# Fitting a minibinder to a DUF960 family protein

The target, a DUF960 family protein from Bacillota, poses a problem of mixed chemistry. Its binding site spreads over helices, strands and loops, with aromatic and aliphatic side chains lying among polar and charged ones. A binder has to cover the greasy patches while leaving each polar group either a partner or access to water.

Target sequence: MEYKFNGSRYVTRGISLGIPSALVMYLWGIIEERKKNKGVPMDYLQIFKLKSERKNRKRNLIITLSQEQPPYEEVHIISKFSDITEKIYVIDDIDHVTMLLPEEY

The starting design, an 89-residue minibinder: NLTLEELKEERKEKKKILRIFNKFLKFYEKLIKNGEDYEYPVISGGSSSNYSNPEMRRFTSKDIKELIKETKEVIKELEEEIEELEKQM

Predicted complex (target, then binder):
């Protein structure tokens, strides 16, 4: 099964209210870059894990994008939004691509 | 100390992030130039979601200016990190 993540983009209320808009846009950008990786097909469920890390007296946000089948993981580190701890789903439902919190699934 | 290959890989990843943020910056700056608001669809989630008639979240010029500021801060930090990596090569 091949999931393209080409449908119209939506966010839930939980995302809209709880995640800074610039970060939401960045997460969408990561999905667009992930779509370019022809070597590992995308699973319908993409999982972001966001958590802070302190390194060299600087707090960073660690963004891990992962999927279950086939297993795949990539990590992005940015110096902004470092006070956020969240798990975020992005789901391909053919005509819609939806960003949501796990409790909204 | 990172190997040359590790430095190149880290630079490659940071450049991907930088490309994403530059794209957002151009988009936001165009909205300001044209006097346009930005909005995107919001749904309730779960089985009650209405994709045909979503709620629209609107960002005014003030909101967009704040997004530009935040985006520029990230871009500046990424550029400095890339420059530092290049000095190690």
């Amino acid at each position: 099964m091949e999931y393209k993540f080409n449908g119209s983009r939506y966010v839930t209320r939980g995302i809209s209210l709880g995640i800074p808009s610039a970060l939401v846009m960045y997460l969408w950008g990561i999905i667009e870059e992930r779509k370019k990786n022809k070597g590992v097909p995308m699973d319908y469920l993409q999982i972001f894990k966001l958590k802070s890390e302190r390194k060299n007296r600087k707090r960073n946000l660690i963004i891990t994008l992962s999927q279950e089948q086939p297993p795949y993981e990539e990590v992005h580190i940015i110096s902004k939004f470092s006070d956020i701890t969240e798990k975020i789903y992005v789901i391909d439902d053919i005509d819609h691509v939806t960003m949501l919190l796990p409790e909204e699934y | 100390n990172l190997t040359l290959e590790e430095l190149k890989e880290e630079r490659k990843e940071k450049k991907k992030i930088l490309r994403i943020f530059n794209k957002f910056l151009k988009f936001y700056e165009k909205l300001i130039k044209n006097g346009e608001d930005y909005e995107y669809p919001v749904i309730s989630g779960g089985s009650s979601s209405n994709y045909s008639n979503p709620e629209m979240r609107r960002f005014t010029s003030k909101d967009i200016k704040e997004l530009i500021k935040e985006t520029k801060e990230v871009i500046k930090e990424l550029e400095e990190e890339i420059e530092e990596l290049e000095k190690q090569m």

All structures and effects on binding here are computed from a model's assessment of the interface, and none is measured. Each candidate carries one or two swaps and is compared with the baseline, the best design up to that point. Residues belong to the binder unless identified as the target's.

## Candidate 1: Tyr28Ile

Is Tyr28Ile bad news for predicted binding?

Result: Yes, it is bad news, and the starting design remains the baseline.

Tyr28, in the first helix, only grazes target Met25, and isoleucine makes no lasting contact. Glu77 gains packing against target Lys80, so the contacts explain little. The shorter, beta-branched side chain may suit this helix less well.

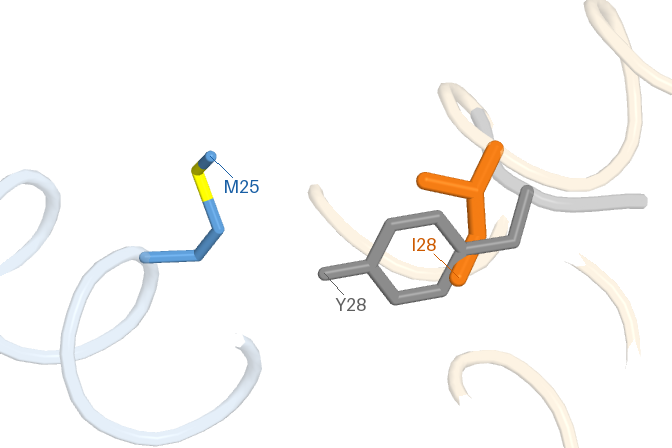
Tyr28Ile beside target Met25, with the old side chain in gray, the new one in orange and the target in blue. Each close-up shows one of several predicted models, with close polar atoms joined by dashes; a bond that most other predictions lack is treated as absent in the text.

## Candidate 2: Glu13Tyr and Glu70Ser

Are Glu13Tyr and Glu70Ser together predicted to be affinity-enhancing, affinity-reducing or affinity-neutral?

Result: Affinity-reducing, so neither is kept.

In the first helix, Glu13 brushes target His76, whereas tyrosine hydrogen-bonds to the backbone of target Val75. In the third helix, serine rests against target Lys80 as Glu70 does. Removing negative charge near that lysine may cost more than the new bond earns, but the two effects cannot be separated.

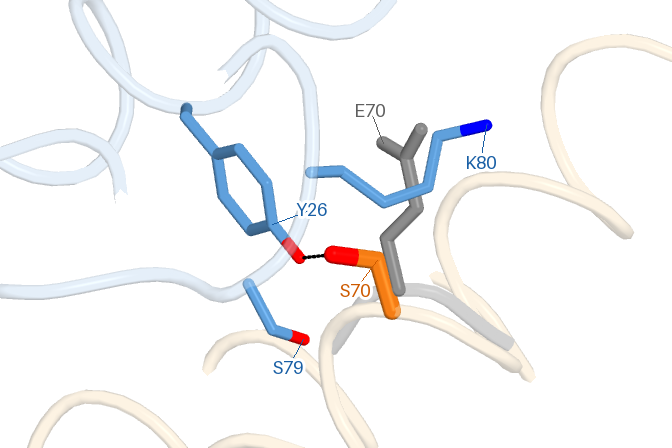
Glu70Ser with target Tyr26, Ser79 and Lys80, the old binder overlaid on the new pose.

## Candidate 3: Tyr51Val and Leu67Tyr

Is it true that Tyr51Val with Leu67Tyr would leave binding unaffected?

Result: No, predicted binding drops sharply, and the baseline stands.

Tyr51, in the second helix, lies against target Tyr10 and His96 and hydrogen-bonds to target Thr98. Leu67, in the third, covers target Ser21 and Ala22. The candidate cannot be placed reliably, so its contacts are unknown. Valine may be too short for the first site, or tyrosine too bulky for the second.

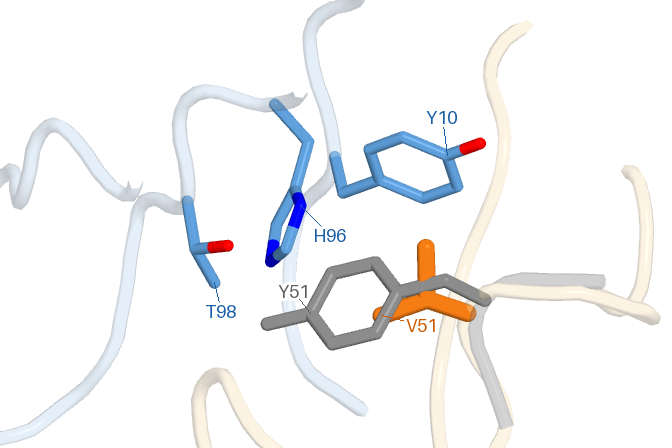
Tyr51Val with target Tyr10, His96 and Thr98.

## Candidate 4: Pro41Ile and Arg57Leu

Would one regret ordering Pro41Ile with Arg57Leu?

Result: Probably, as modelled binding gets far worse. Both are discarded.

Pro41, in the first strand, sits against target Tyr10, and Arg57, in the second, hydrogen-bonds to target Ser16. Isoleucine removes proline's backbone constraint, and leucine's side chain cannot hydrogen-bond. Either could matter, but there is no trustworthy pose to consult.

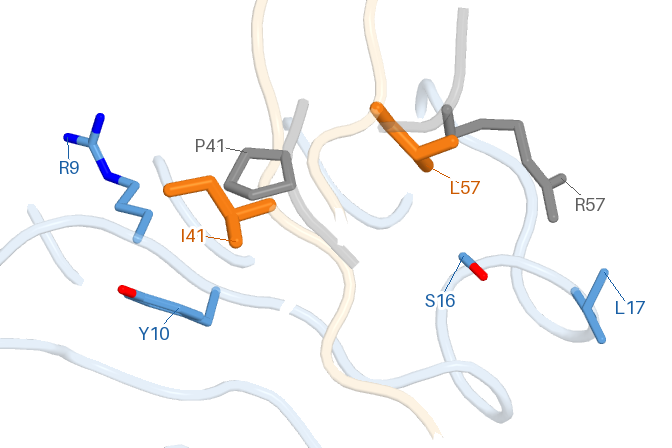
Pro41Ile and Arg57Leu with target Arg9, Tyr10, Ser16 and Leu17.

## Candidate 5: Ile17Phe and Pro41Leu

What is the computed verdict on Ile17Phe with Pro41Leu: tighter, looser or the same binding?

Result: Much looser, and the baseline is unchanged.

Ile17, in the first helix, meets target Tyr26, while Pro41 meets target Tyr10. Both replacements are larger and still hydrophobic, yet the binder's placement becomes uncertain. Both candidates lacking Pro41 fare very poorly, which suggests that its ring matters, although each carries another swap.

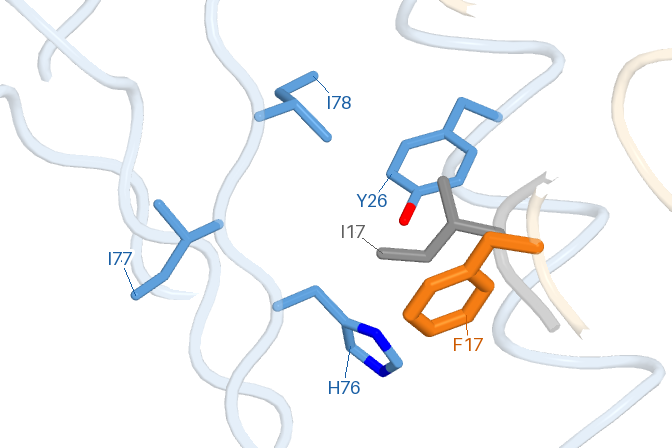
Ile17Phe overlaid on the earlier pose, with target Tyr26, His76, Ile77 and Ile78.

## Candidate 6: Ile17Arg and Phe21Thr

Do Ile17Arg and Phe21Thr spell bad news for binding?

Result: Yes, binding is predicted to weaken, and the pair is dropped.

Ile17 and Phe21 sit one helical turn apart, both against target Tyr26. A charged side chain and a small polar one plausibly leave that ring with less hydrophobic cover, though the model settles on no dependable arrangement.

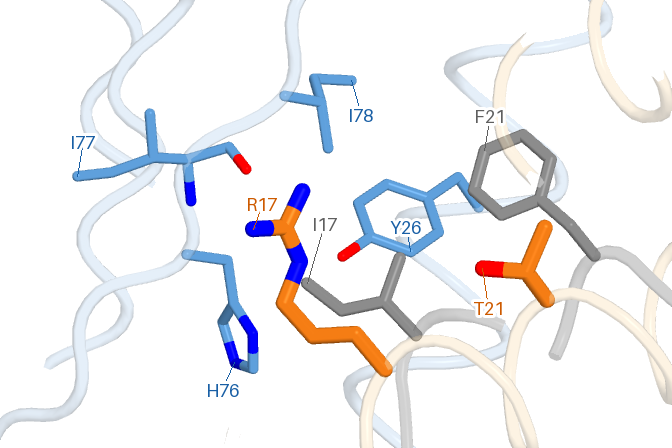
Ile17Arg and Phe21Thr overlaid on the earlier pose, with target Tyr26, His76, Ile77 and Ile78.

## Candidate 7: Glu77Leu

Does Glu77Leu count as enhancing, reducing or neutral for predicted affinity?

Result: Reducing, so Glu77 stays.

This third-helix glutamate hydrogen-bonds to target Ser79, in a loop, while leucine only skims it. Tyr28 gains contact with target Met25, but that apparently does not repay the loss of a polar partner for the serine.

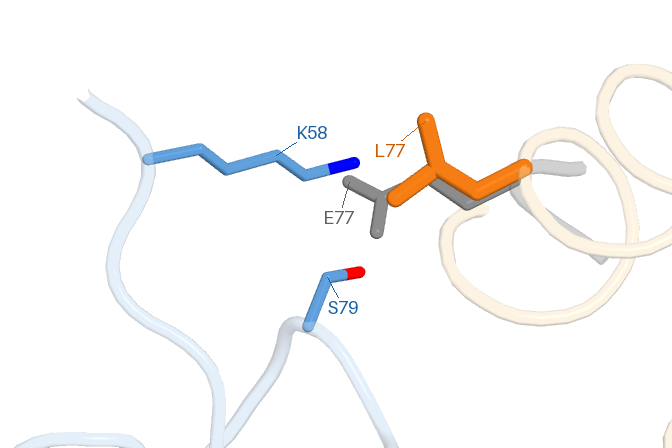
Glu77Leu with target Lys58 and Ser79.

## Candidate 8: Val42Tyr and Arg57Val

Would binding be unaffected by Val42Tyr with Arg57Val?

Result: No, it is expected to fall steeply. Neither swap is retained.

Val42, in the first strand, nestles against target Arg13 and Ser16, and Arg57 hydrogen-bonds to that same serine. Tyrosine could crowd this spot, and valine cannot replace arginine's bond. Without a reliable pose, both explanations remain conjecture.

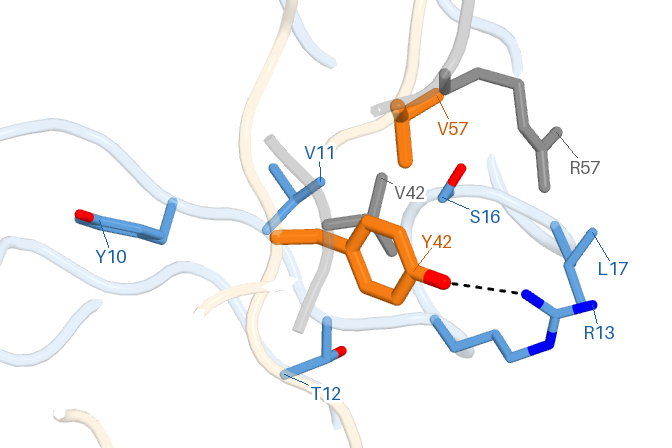
Val42Tyr and Arg57Val with target Tyr10 through Arg13, Ser16 and Leu17.

## Candidate 9: Glu70Met and Glu77Leu

Is Glu70Met with Glu77Leu an order one would regret?

Result: Probably, since predicted binding worsens. The baseline holds.

Met70 trades glutamate's contact with target Lys80 for target Pro20 and Ala22, and Leu77 lies against target Ile78 and Ser79. Meanwhile, Glu73 loses its salt bridge to target Lys80. Together with candidates 2 and 7, this suggests that acidic side chains suit this lysine-bearing region better than added greasy contact does.

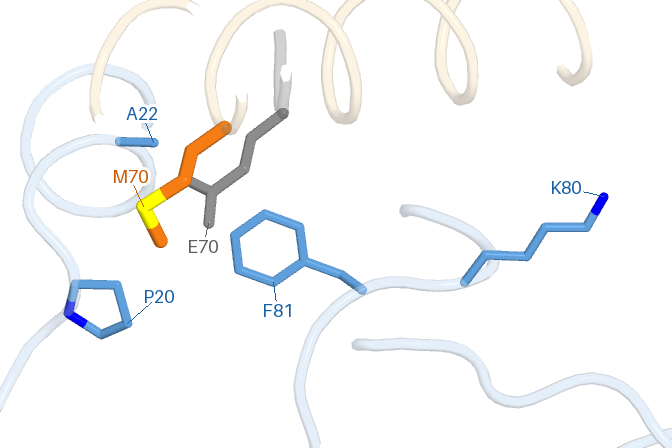
Glu70Met with target Pro20, Ala22, Lys80 and Phe81.

## Candidate 10: Ile17Thr

Does Ile17Thr make modelled binding tighter, looser or the same?

Result: Much tighter. This candidate becomes the baseline.

Where isoleucine leans on target Tyr26, threonine touches target His76 and hydrogen-bonds to it. Threonine keeps the branched shape but adds a hydroxyl, a natural partner for histidine.

The effects spread. Phe21 gains target Ile78, and Lys23 forms a salt bridge with target Glu33. Ile20 loses target Gly29, Phe24 loses target Met25, and Glu77 loses its bond to target Ser79. The benefit may therefore reflect a resettled helix as well as the new hydrogen bond.

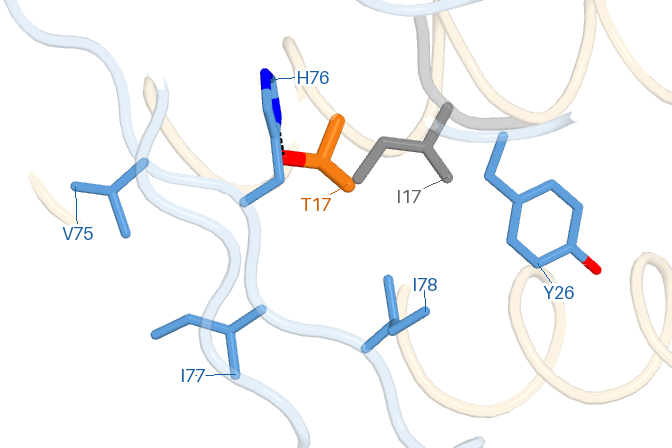
Ile17Thr with target Tyr26 and Val75 through Ile78.

## Candidate 11: Val42Ala

Is Val42Ala bad news for computed binding?

Result: No, it is neither good nor bad. The baseline keeps Val42.

Valine now contacts target Val11, Arg13 and Ser16, whereas alanine just brushes target Val11 and Ser16. That packing appears dispensable, so this strand position may simply need a small residue.

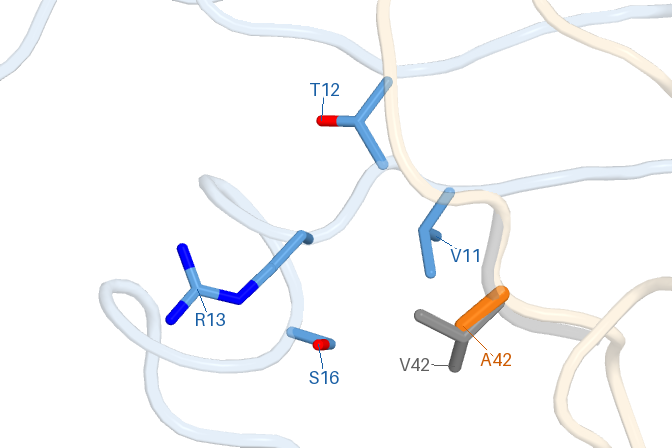
Val42Ala with target Val11, Thr12, Arg13 and Ser16.

## Candidate 12: Phe24Leu and Gly46Leu

How should Phe24Leu with Gly46Leu be categorised: affinity-enhancing, affinity-reducing or affinity-neutral?

Result: Affinity-enhancing in the prediction. Both swaps join Ile17Thr in the baseline.

In the first helix, Phe24 contacts target Tyr26 and Gly29, while leucine covers target Met25 and Tyr26. Gly46, in a loop, has no stable partner, but leucine there reaches target Leu100 and Tyr105.

Elsewhere, Ile20 gains target Gly29 and Ile30, and Arg19 pairs with target Glu33. Lys23 loses its packing against that glutamate, and Thr71 its hydrogen bond to target Tyr26. Broader hydrophobic burial is a likely explanation, but neither swap can claim it alone.

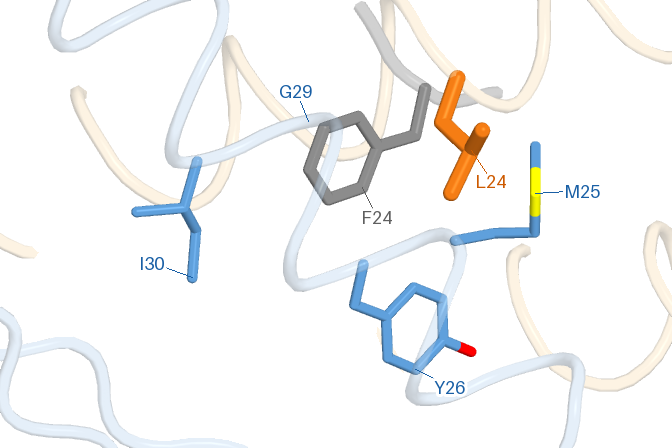
Phe24Leu with target Met25, Tyr26, Gly29 and Ile30.

## Candidate 13: Tyr51Met

Is it true that Tyr51Met leaves predicted binding unaffected?

Result: Yes, essentially unaffected, and it is not adopted.

Methionine preserves the packing against target Tyr10 and His96 but gives up the hydrogen bond to target Thr98. A backbone hydrogen bond to target Tyr10 appears, and Leu46 exchanges target Tyr105 for target Thr98. Reach and nonpolar surface seem more important here than tyrosine's hydroxyl.

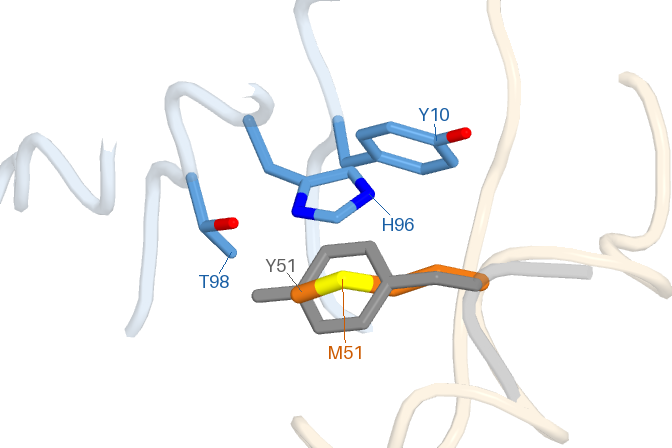
Tyr51Met with target Tyr10, His96 and Thr98.

## Candidate 14: Tyr38Phe and Ile43Thr

Would ordering Tyr38Phe with Ile43Thr be cause for regret?

Result: Not really, as expected binding is about the same. The baseline stays.

Both lie in the first strand. Phenylalanine covers target Met25 just as tyrosine does. Threonine retains isoleucine's packing with target Tyr10 and Thr12, along with its backbone hydrogen bonds to target Val11 and Arg13. Preserving shape is apparently enough.

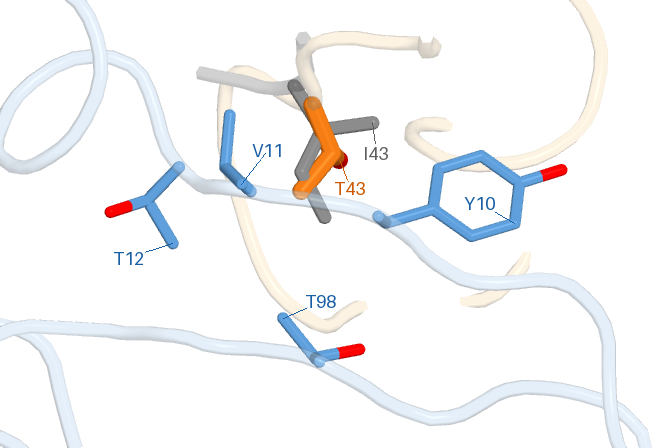
Ile43Thr with target Tyr10, Val11, Thr12 and Thr98.

## Candidate 15: Ser44Asp

What is the verdict on Ser44Asp: tighter, looser or the same predicted binding?

Result: About the same, so Ser44 remains.

This loop serine hardly reaches target Arg13, while aspartate forms a salt bridge with it. The attraction may be offset by the cost of drawing charges out of water, and Glu55 already pairs with that arginine in the baseline.

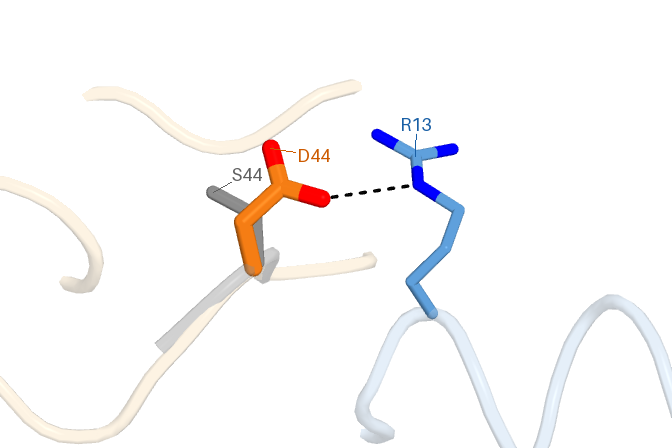
Ser44Asp with target Arg13.

## Candidate 16: Thr71Leu

Does Thr71Leu bring bad news for modelled binding?

Result: No, neither bad nor good, and it is set aside.

In the third helix, leucine turns threonine's glancing touch on target Tyr26 into packing, and Glu70 gains a hydrogen bond to that tyrosine. Leu24, however, trades target Met25 for target Gly29. The gains and losses may simply cancel.

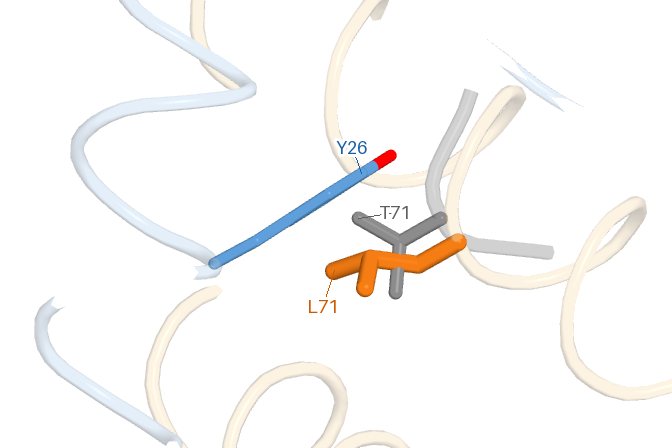
Thr71Leu with target Tyr26.

## Candidate 17: Ile43Val

Is Ile43Val expected to enhance affinity, reduce it or be neutral?

Result: Neutral, and the baseline retains Ile43.

Valine maintains the packing with target Tyr10 and Thr12 and the backbone bonds to target Val11 and Arg13, although Tyr40 loses target Met25. As with threonine, the tolerance probably arises because strand pairing uses the main chain, and all three beta-branched residues suit strands.

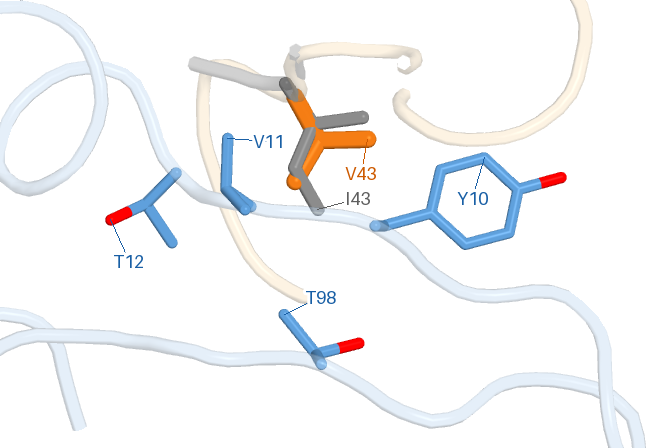
Ile43Val with target Tyr10, Val11, Thr12 and Thr98.

## Candidate 18: Glu13Gln and Glu55Asp

Would Glu13Gln with Glu55Asp leave binding as it is?

Result: Yes, the prediction is essentially unchanged. Neither is carried forward.

Glu13 has no persistent contact in this baseline, and glutamine adds a hydrogen bond to the backbone of target Val75, without evident benefit. In the second strand, Asp55 preserves the salt bridge to target Arg13, so the shorter acid seems adequate here.

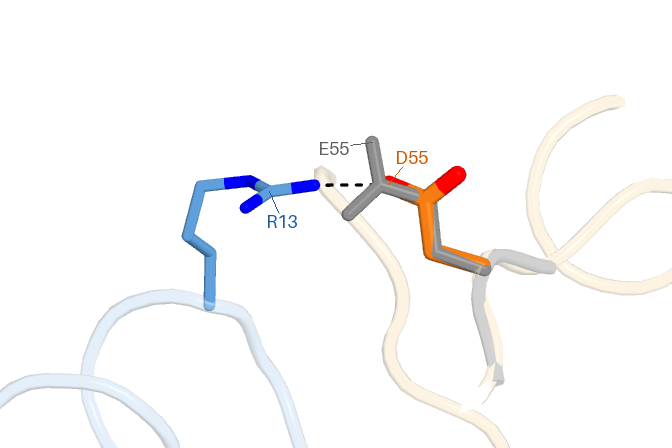
Glu55Asp with target Arg13.

## Candidate 19: Tyr38Lys and Glu55Asp

Would one regret choosing Tyr38Lys with Glu55Asp?

Result: Probably, because computed binding is far worse. The baseline stands.

The binder adopts a different pose, in which Lys38 lacks tyrosine's contact with target Met25 and Asp55 has no bridge to target Arg13. Since candidate 18 tolerates Asp55, suspicion falls on placing a charge beside the greasy methionine, though Tyr38Lys is never tested alone.

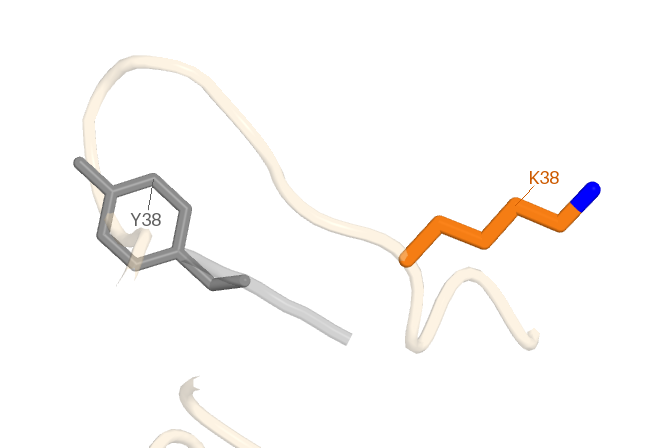
Tyr38Lys, the old binder overlaid on the new pose, with no target residue near enough to draw.

## The resulting design

The best design overall is candidate 12, which carries Ile17Thr, Phe24Leu and Gly46Leu. It is predicted to bind far better than the starting design, and its interface is modelled with confidence.

Final sequence: NLTLEELKEERKEKKKTLRIFNKLLKFYEKLIKNGEDYEYPVISGLSSSNYSNPEMRRFTSKDIKELIKETKEVIKELEEEIEELEKQM

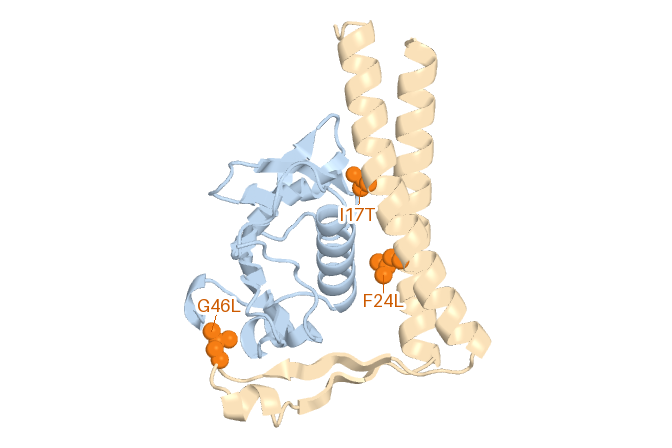
The whole final complex, with the target in pale blue, the binder in pale orange and the side chains of Thr17, Leu24 and Leu46 as orange spheres.

## What this target wants from a binder

Along the first helix, the predictions favor a small hydrogen-bonding residue, Thr17, facing target His76. Beside it, hydrophobic Ile20, Phe21, Leu24 and Tyr28 cover the target helix around Met25, Tyr26 and Ile30, while Arg19 and Lys23 pair with target Glu33. Leucine at 24 is favored jointly with leucine at 46, which reaches target Leu100 and Tyr105.

Along the first strand, they favor keeping the backbone pairing with target Val11 and Arg13, with an aromatic residue at 38, proline at 41, a small residue at 42 and a beta-branched one at 43. Position 51 accepts tyrosine or methionine against target Tyr10 and His96. Acids appear to suit position 55, opposite target Arg13, and positions 70, 73 and 77, near the target's Ser79 and Lys80 loop.

The predictions disfavor isoleucine at 28 and leucine at 77. Less certainly, because the evidence comes from paired swaps, they warn against charge at 38, bulk at 42, and replacing Pro41 or Arg57 with the aliphatic residues tried.